The target is a DUF4258 domain-containing protein from Methylobacteriaceae. Its binding site combines valine-rich strands, a helical stretch studded with tyrosines, and an arginine in a loop near the end of the chain.

Target sequence: MPAVALALVAAPPADPSPPPDCVSHDRSGGYRAHVTLHALRRFADRVMGLEPVLEGLSDREAVEAVTGLGYDVPGIRAWLAYYGYPGPRYGARGVVVGRVGLVLQGPRVVTVVMRGA

The starting design was an 88-residue minibinder: SALEAFLALTRKFSRFIDEIQRRFGEAGLEVAIYLTASPLVLVHPADPRVDLPPFMEVGEKVYEKLSKEIGLETHSSPEAMVEAGKRR

Structure prediction before any mutation:
């Protein structure tokens, strides 16, 4: 699981007195996206490079197969849920982290793409 | 569709995304860019063990320089940025 580190888009105020969660790694304000099976499947396909192994499987079968191969699916789900938090919190339509694109629809991460592939 | 909306935003902000990632990458920092009408940038360390306060200090300096160079607005919080973006 990559570390959660947050910075404001703007320069932080010199002296804000925010709730304690501003001194933690979790800057989501407690928001988490709902991660669909399809998003999990596409993360495995495209980010983990498992598309050839998972070809032909339903999304459920694919996620079960990824679990069976020993990968940390709960960790993947948590990562997507965290970085997808701007969906439910801000109405964001997407997140870009490195080459990974999270496609958001309302409170959900609906799929995952690779940018620049 | 949600995919089409995502692709439109990444195309519209392509130079911004690339420049932000390049500049923070030169400092050894990975960023998350949240695509809204006014993109929200979250900076996080590439190494999960990095102490957050020193990391944020570096990120603030990089972000301040970028804001000046590419004309980004600065805001005191993500909430303030979102509210400003809703104004037309």
């Amino acid at each position: 699981m990559p570390a959660v580190a947050l910075a404001l888009v703007a320069a932080p105020p010199a002296d804000p007195s925010p709730p304690p969660d501003c001194v933690s790694h979790d800057r989501s304000g407690g928001y988490r996206a709902h991660v669909t099976l399809h998003a999990l499947r596409r993360f495995a396909d495209r980010v983990m490079g498992l598309e050839p192994v998972l070809e032909g499987l339903s999304d459920r079968e694919a996620v079960e197969a990824v679990t069976g191969l020993g990968y940390d699916v709960p960790g993947i789900r948590a990562w997507l849920a965290y970085y997808g938090y701007p969906g439910p919190r801000y109405g964001a339509r997407g997140v870009v982290v490195g080459r990974v694109g999270l496609v958001l629809q309302g409170p959900r991460v609906v799929t995952v793409v690779m940018r620049g592939a | 569709s949600a995919l089409e909306a995502f692709l439109a935003l990444t195309r519209k902000f392509s130079r911004f995304i690339d420049e932000i990632q390049r500049r923070f990458g030169e400092a050894g920092l990975e960023v998350a860019i949240y695509l809204t009408a006014s993109p929200l940038v979250l900076v996080h360390p590439a190494d999960p063990r990095v102490d957050l306060p020193p990391f944020m200090e570096v990120g603030e300096k990089v972000y301040e320089k970028l804001s000046k160079e590419i004309g980004l607005e600065t805001h005191s919080s993500p909430e303030a940025m979102v509210e400003a973006g809703k104004r037309r």

All structures and outcomes described here were computed, and none was measured in an experiment.

In the starting model, binder residues I33 and L35 paired their strand with the target's through backbone hydrogen bonds to V96, R93 and G94. The binder's first helix laid F6 against the target's strands and reached target R115 with S14, I17 and D18, while its third helix met target R89 and Y90. Each variant below was made from, and compared with, the best binder so far, called the working design.

## Variant 1: L52Y + P78A

L52Y + P78A left predicted binding unchanged. In the binder's second helix, L52 had only grazed target R27, whereas the larger tyrosine rested against both R27 and V9. In the third helix, alanine kept the contact that proline had made with target Y90. The added packing brought no net benefit, and the starting sequence remained the working design.

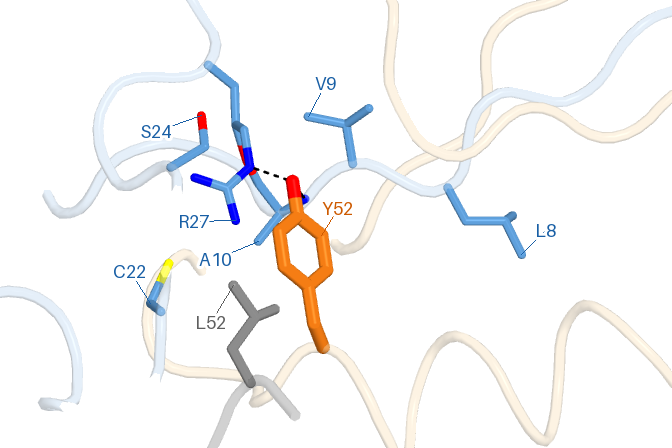
L52Y near target V9, A10 and R27, with the old binder laid onto the new pose, the old side chain in gray, the new one in orange and target residues in blue. Only one of the repeated predictions is pictured each time, with dashes for its possible hydrogen bonds; the text follows the consensus of the predictions, so the two can differ.

## Variant 2: E30L

E30L ranked far worse and was discarded. The glutamate sat in the loop before the binder's first strand, just brushing target V97 and G98. With leucine there, the binder could not be placed reliably on the target. Such light contacts do not explain the loss, though the loop may need a polar residue facing water.

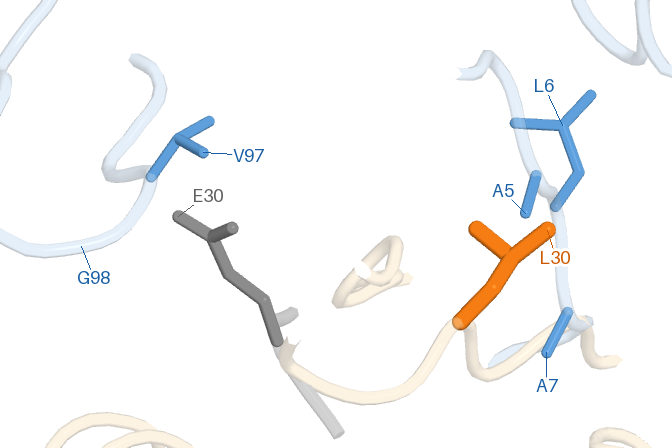
E30L laid onto the earlier design's pose, with target A5, L6, A7, V97 and G98.

## Variant 3: A2T + Q21M

With A2T + Q21M, the modelled interface deteriorated sharply. Both positions lie in the binder's first helix, where A2 had touched target Q105 and Q21 had hydrogen bonded to the backbone of target G98. The variant had no dependable binding pose and was dropped. Methionine lacks glutamine's hydrogen-bonding amide, and threonine suits helices less well than alanine, so either change could be responsible.

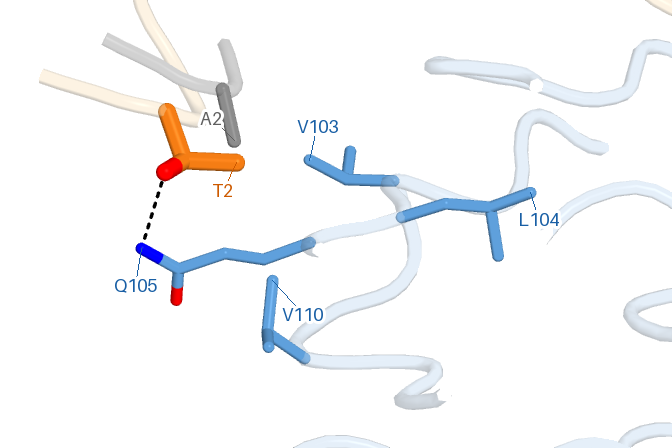
A2T beside target V103, L104, Q105 and V110.

## Variant 4: V31M + S77L

V31M + S77L underperformed in silico and was not kept. In the binder's first strand, methionine skimmed target V96, V97 and G98 as valine had, and loop position 77 made no lasting contact in either form. The binder nevertheless shifted, bringing its E30 against target V97 and its H44 against target R27. Its third helix lost its hold on target R89 and Y90, which may have outweighed those gains.

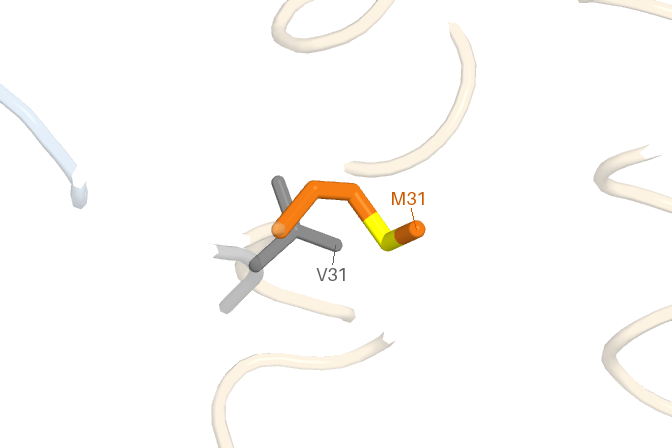
V31M, with no target residue close enough to be drawn.

## Variant 5: V31S + E79D

Predicted binding was reduced by V31S + E79D, so the working design stood. Serine kept the faint contact with target V96, V97 and G98, and the shorter aspartate in the third helix still formed a salt bridge with target R89. The contacts offer no explanation. Valine's preference for strands could matter, but position 31 was never changed alone.

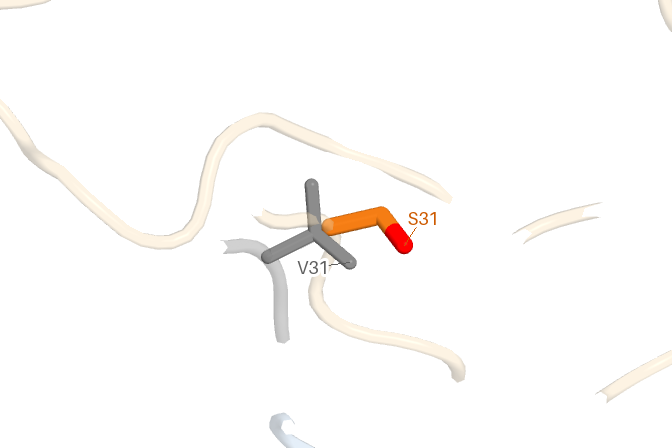
V31S, with no target residue near enough to appear.

## Variant 6: T10E

T10E improved the modelled interface and became the working design. Threonine, in the binder's first helix, had scarcely reached target V96. Glutamate instead lay against target R115 and formed a salt bridge with it, joining binder D18 around that positive charge. Binder L52 also gained contact with target A10, but the new charge pairing is the likeliest reason for the improvement.

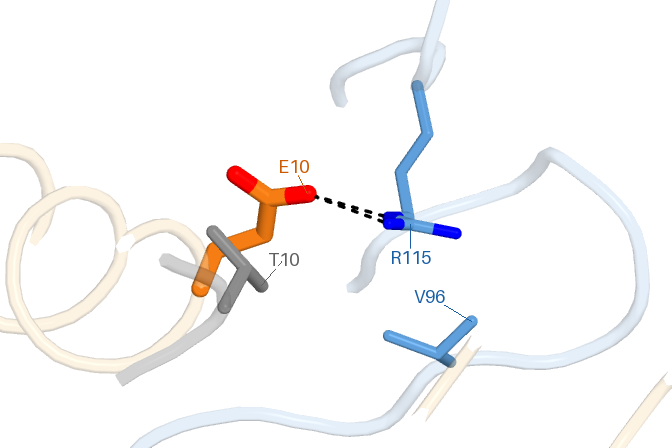
T10E with target V96 and R115.

## Variant 7: L9D

L9D is expected to reduce affinity, and it was set aside. The first-helix leucine had rested on target R93, but aspartate made no stable contact despite its opposite charge. Binder A2 also lost target Q105, and binder F6 lost target G94 and G101, although the binder's S14 and Y34 gained contacts. A nonpolar surface may serve better here than a short acid.

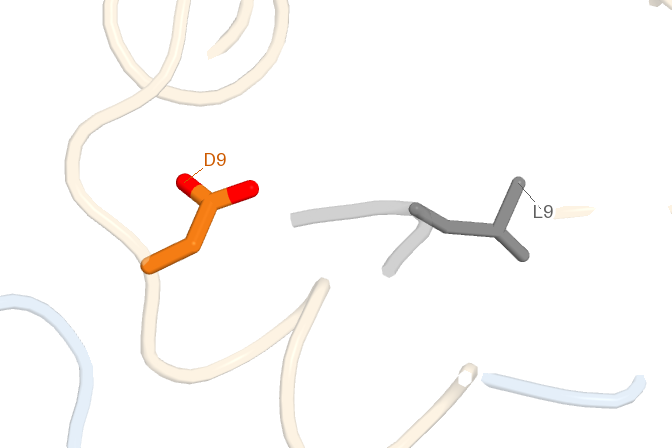
L9D, with the old binder laid onto the new pose and no target residue in drawing range.

## Variant 8: F16H + H75F

F16H + H75F fell far behind the working design in silico and was rejected. Both residues had touched the target's N-terminal stretch: F16, in the first helix, at V4 and L6, and H75, in the third strand, at A5. Afterwards, no trustworthy complex emerged. Losing a hydrophobic phenylalanine from the helix is a plausible cause, but the two changes cannot be separated.

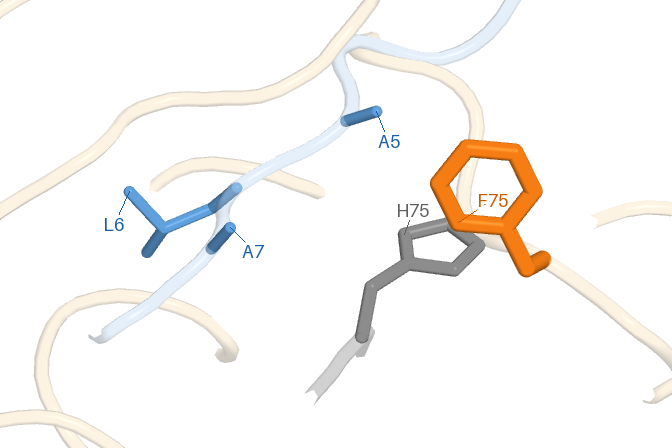
H75F laid onto the earlier design's pose, beside target A5, L6 and A7.

## Variant 9: I17R + Y63I

I17R + Y63I ranked much worse and was not carried forward. Arginine kept the first helix's contacts with target V96 and R115, but placed a positive charge next to R115, which lost its hydrogen bond with binder S14. In the second helix, isoleucine retained target L6 and added L8. Charge repulsion seems the likelier cause, although I17R was not tried alone.

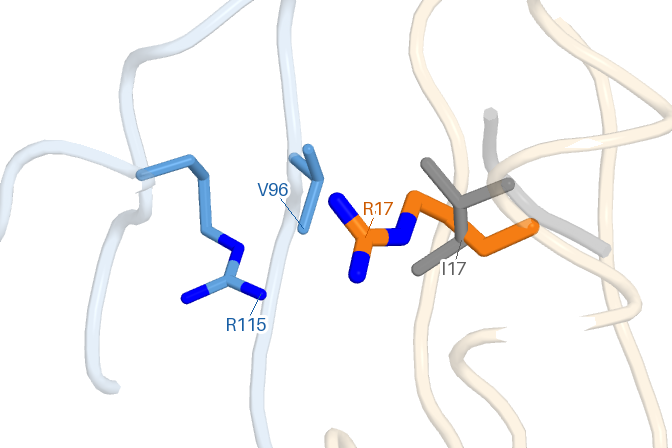
I17R next to target V96 and R115.

## Variant 10: E10L

E10L reduced predicted binding, so glutamate stayed. Leucine still leaned on target R115 from the first helix, but could not form the salt bridge. Together with T10E, this suggests that the position's value comes from its negative charge more than from simply reaching the arginine.

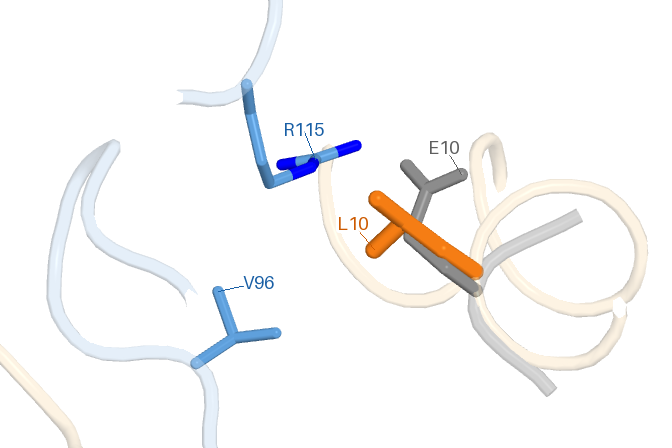
E10L alongside target V96 and R115.

## Variant 11: P39G

P39G ranked about level with the working design and was not adopted. The loop proline had made a backbone hydrogen bond with target A5, whereas the more flexible glycine held no persistent contact. Meanwhile, binder K12 picked up target P2. The lost bond was apparently either dispensable or offset.

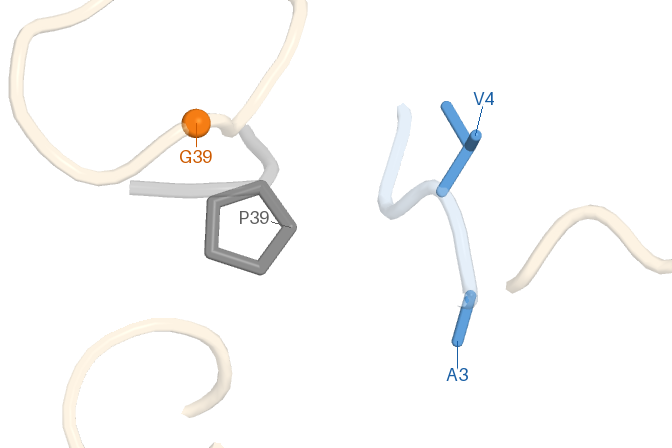
P39G near target A3 and V4.

## Variant 12: E30L + V41W

The modelled interface deteriorated severely with E30L + V41W, and neither change was kept. Binder E30 had lightly touched target V97 and G98, while V41, in the second strand, had paired its backbone with target A5 and A7. The variant found no convincing placement. E30L had already done that alone, so little can be inferred about the tryptophan.

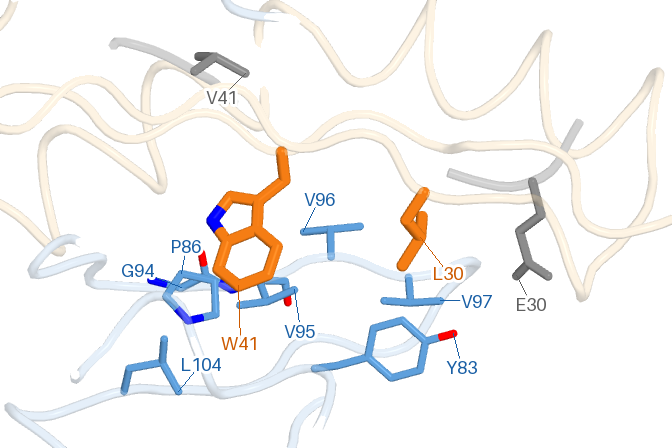
E30L + V41W laid onto the earlier design's pose, with target Y83, P86, G94 to V97 and L104.

## Variant 13: S38D + G71N

S38D + G71N greatly improved predicted binding and became the working design, with T10E retained. Loop position 38 had no lasting target contact before or after, and third-strand position 71 gave up a marginal one with target A3.

What moved was the pose. Binder Y34 left target Y85, settled against Y83 and G87, and hydrogen bonded to the backbone of Y83. Binder F13 lost its contact with target V4, and binder V41 its backbone bond with target A5. The changes probably acted indirectly, perhaps by altering local backbone preferences, and neither can be credited alone.

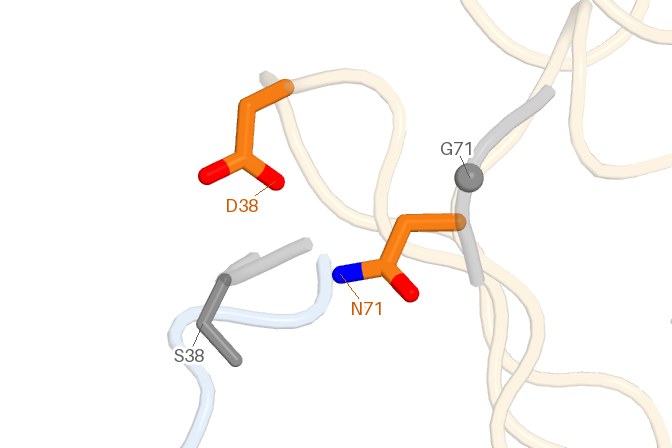
S38D + G71N, with the old binder laid onto the new pose and no target residue close enough to show.

## Variant 14: L35T

L35T underperformed by a wide margin in silico, and leucine was retained. Threonine preserved the first strand's backbone bonds with target R93 and G94, yet the binder shifted. Its second strand gained contacts with target A5, L6 and A7, while its Y34 lost target Y83 and G87. Leucine's larger nonpolar side chain may help hold the neighbouring tyrosine in place.

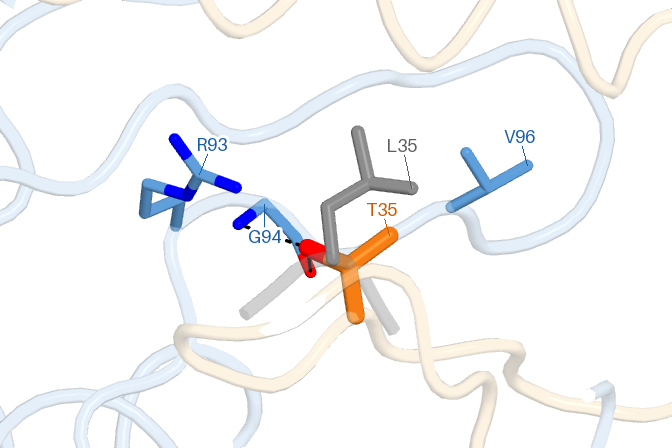
L35T with target R93, G94 and V96.

## Variant 15: K86A

K86A made no appreciable difference to predicted binding, and the working design stayed as it was. The third-helix lysine had lain against target R89, which alanine hardly reached, and binder P78 lost contact with target P86. These contacts may contribute little, or removing a positive charge near the arginine may have compensated.

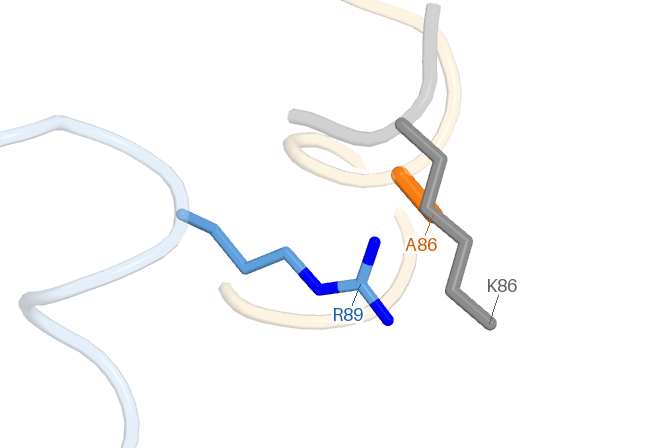
K86A beside target R89.

## Variant 16: E73G + R88A

E73G + R88A is expected to reduce affinity substantially and was discarded. Binder E73, in the third strand, had brushed target Y90, and the binder's terminal R88 had rested against it. Neither replacement held a contact. As the pose moved, binder L35 gained packing with target G94, but binder Y34, H44 and P78 lost target G87, Y83 and Y82, respectively. Glycine may have loosened the strand, or the arginine's contact with the aromatic residue may have steadied the pose.

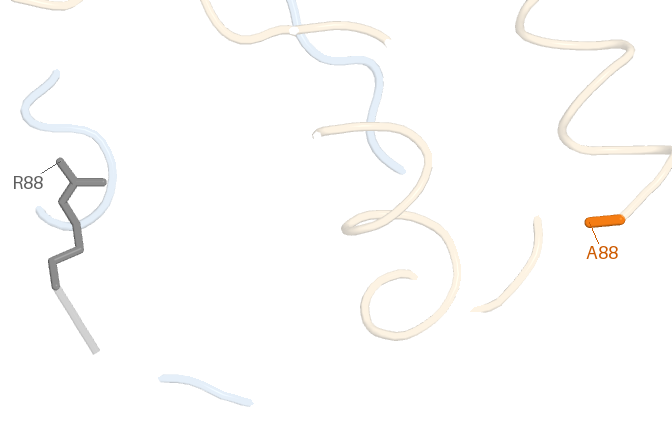
R88A, with the old binder laid onto the new pose and no target residue near enough to draw.

## Variant 17: L35A

L35A ranked far below the working design and was dropped. As with threonine, the backbone bonds to target R93 and G94 survived while the pose changed. Binder P39 and V41 gained contacts with the target's N-terminal stretch, but binder Y34 lost target Y83, and binder S14 lost its hydrogen bond to target R115. Both a polar and a nonpolar smaller residue fared poorly, which points to a need for leucine's bulk.

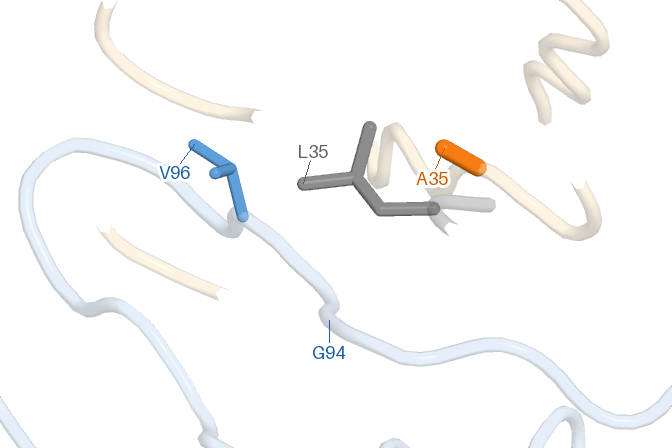
L35A with target G94 and V96.

## Variant 18: I17L

With I17L, predicted binding was essentially unchanged, so isoleucine stayed. Leucine sat against target V96 and R115 just as its isomer had. This first-helix position appears to tolerate a different shape when the side chain remains uncharged and similar in size.

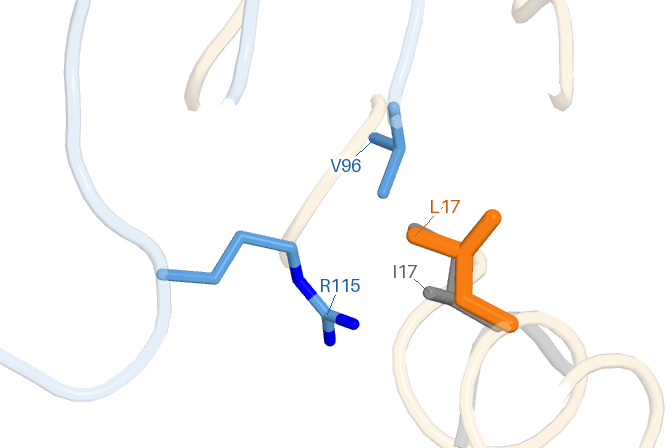
I17L against target V96 and R115.

## Variant 19: D38S + K61R

D38S + K61R sharply reduced predicted binding and was not kept. Neither loop position 38 nor second-helix position 61 made a steady contact with the target in either form. Even so, the pose moved back toward its earlier arrangement: binder Y34 left target Y83 and G87 for Y85, and binder F13 regained target V4. Because binder N71 was still present, this suggests that D38 supports the newer pose, though K61R may have contributed.

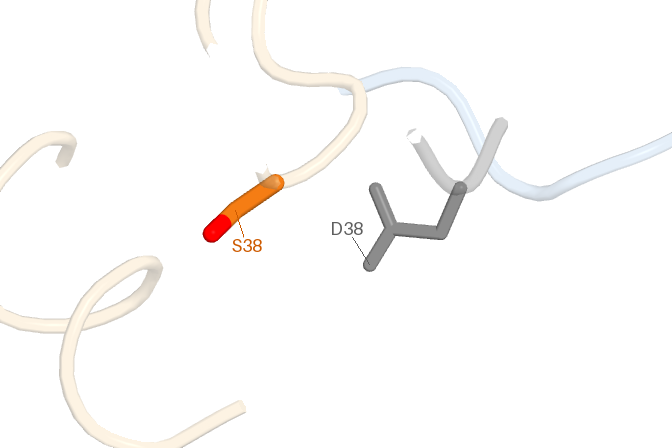
D38S, with the old binder laid onto the new pose and no target residue within drawing distance.

## The final design and what the target wants

The best design overall was variant 13, which carried T10E + S38D + G71N. It ranked far better than the start, and its interface was predicted with confidence.

Final sequence: SALEAFLALERKFSRFIDEIQRRFGEAGLEVAIYLTADPLVLVHPADPRVDLPPFMEVGEKVYEKLSKEINLETHSSPEAMVEAGKRR

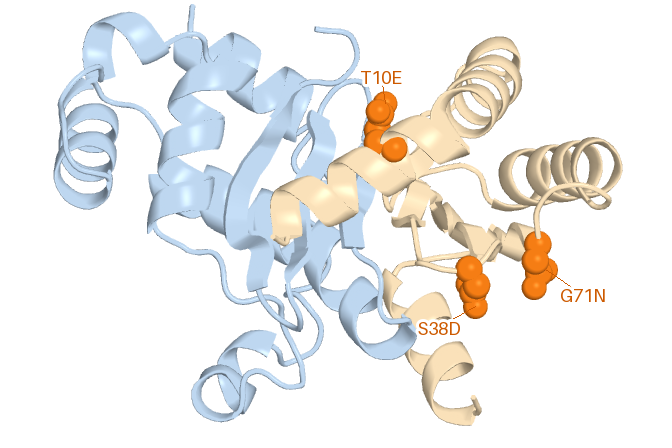
The whole final complex, with the target in pale blue, the binder in pale orange and the side chains that differ from the start as orange spheres.

The predictions favor a binder that pairs its strand with target R93, G94 and V96 through I33 and L35, and keeps a full-sized leucine at position 35. Between them, binder Y34 is best placed against target Y83, P86, G87 and V95. That pose came with binder D38 and N71, although neither steadily touches the target. The binder's third helix and tail cover the target's tyrosine-rich stretch with P78, M81, V82 and R88.

Along the binder's first helix, the favored pattern is hydrophobic side chains at positions 6, 9 and 17, with acids at 10 and 18 and a hydrogen-bonding serine at 14 gathered around target R115. The predictions argue against shrinking binder L35, removing the charge of E10, or placing aspartate at 9 or leucine at 30. Less certainly, because the evidence comes from paired changes, they also discourage a positive charge beside target R115 and replacing binder D38.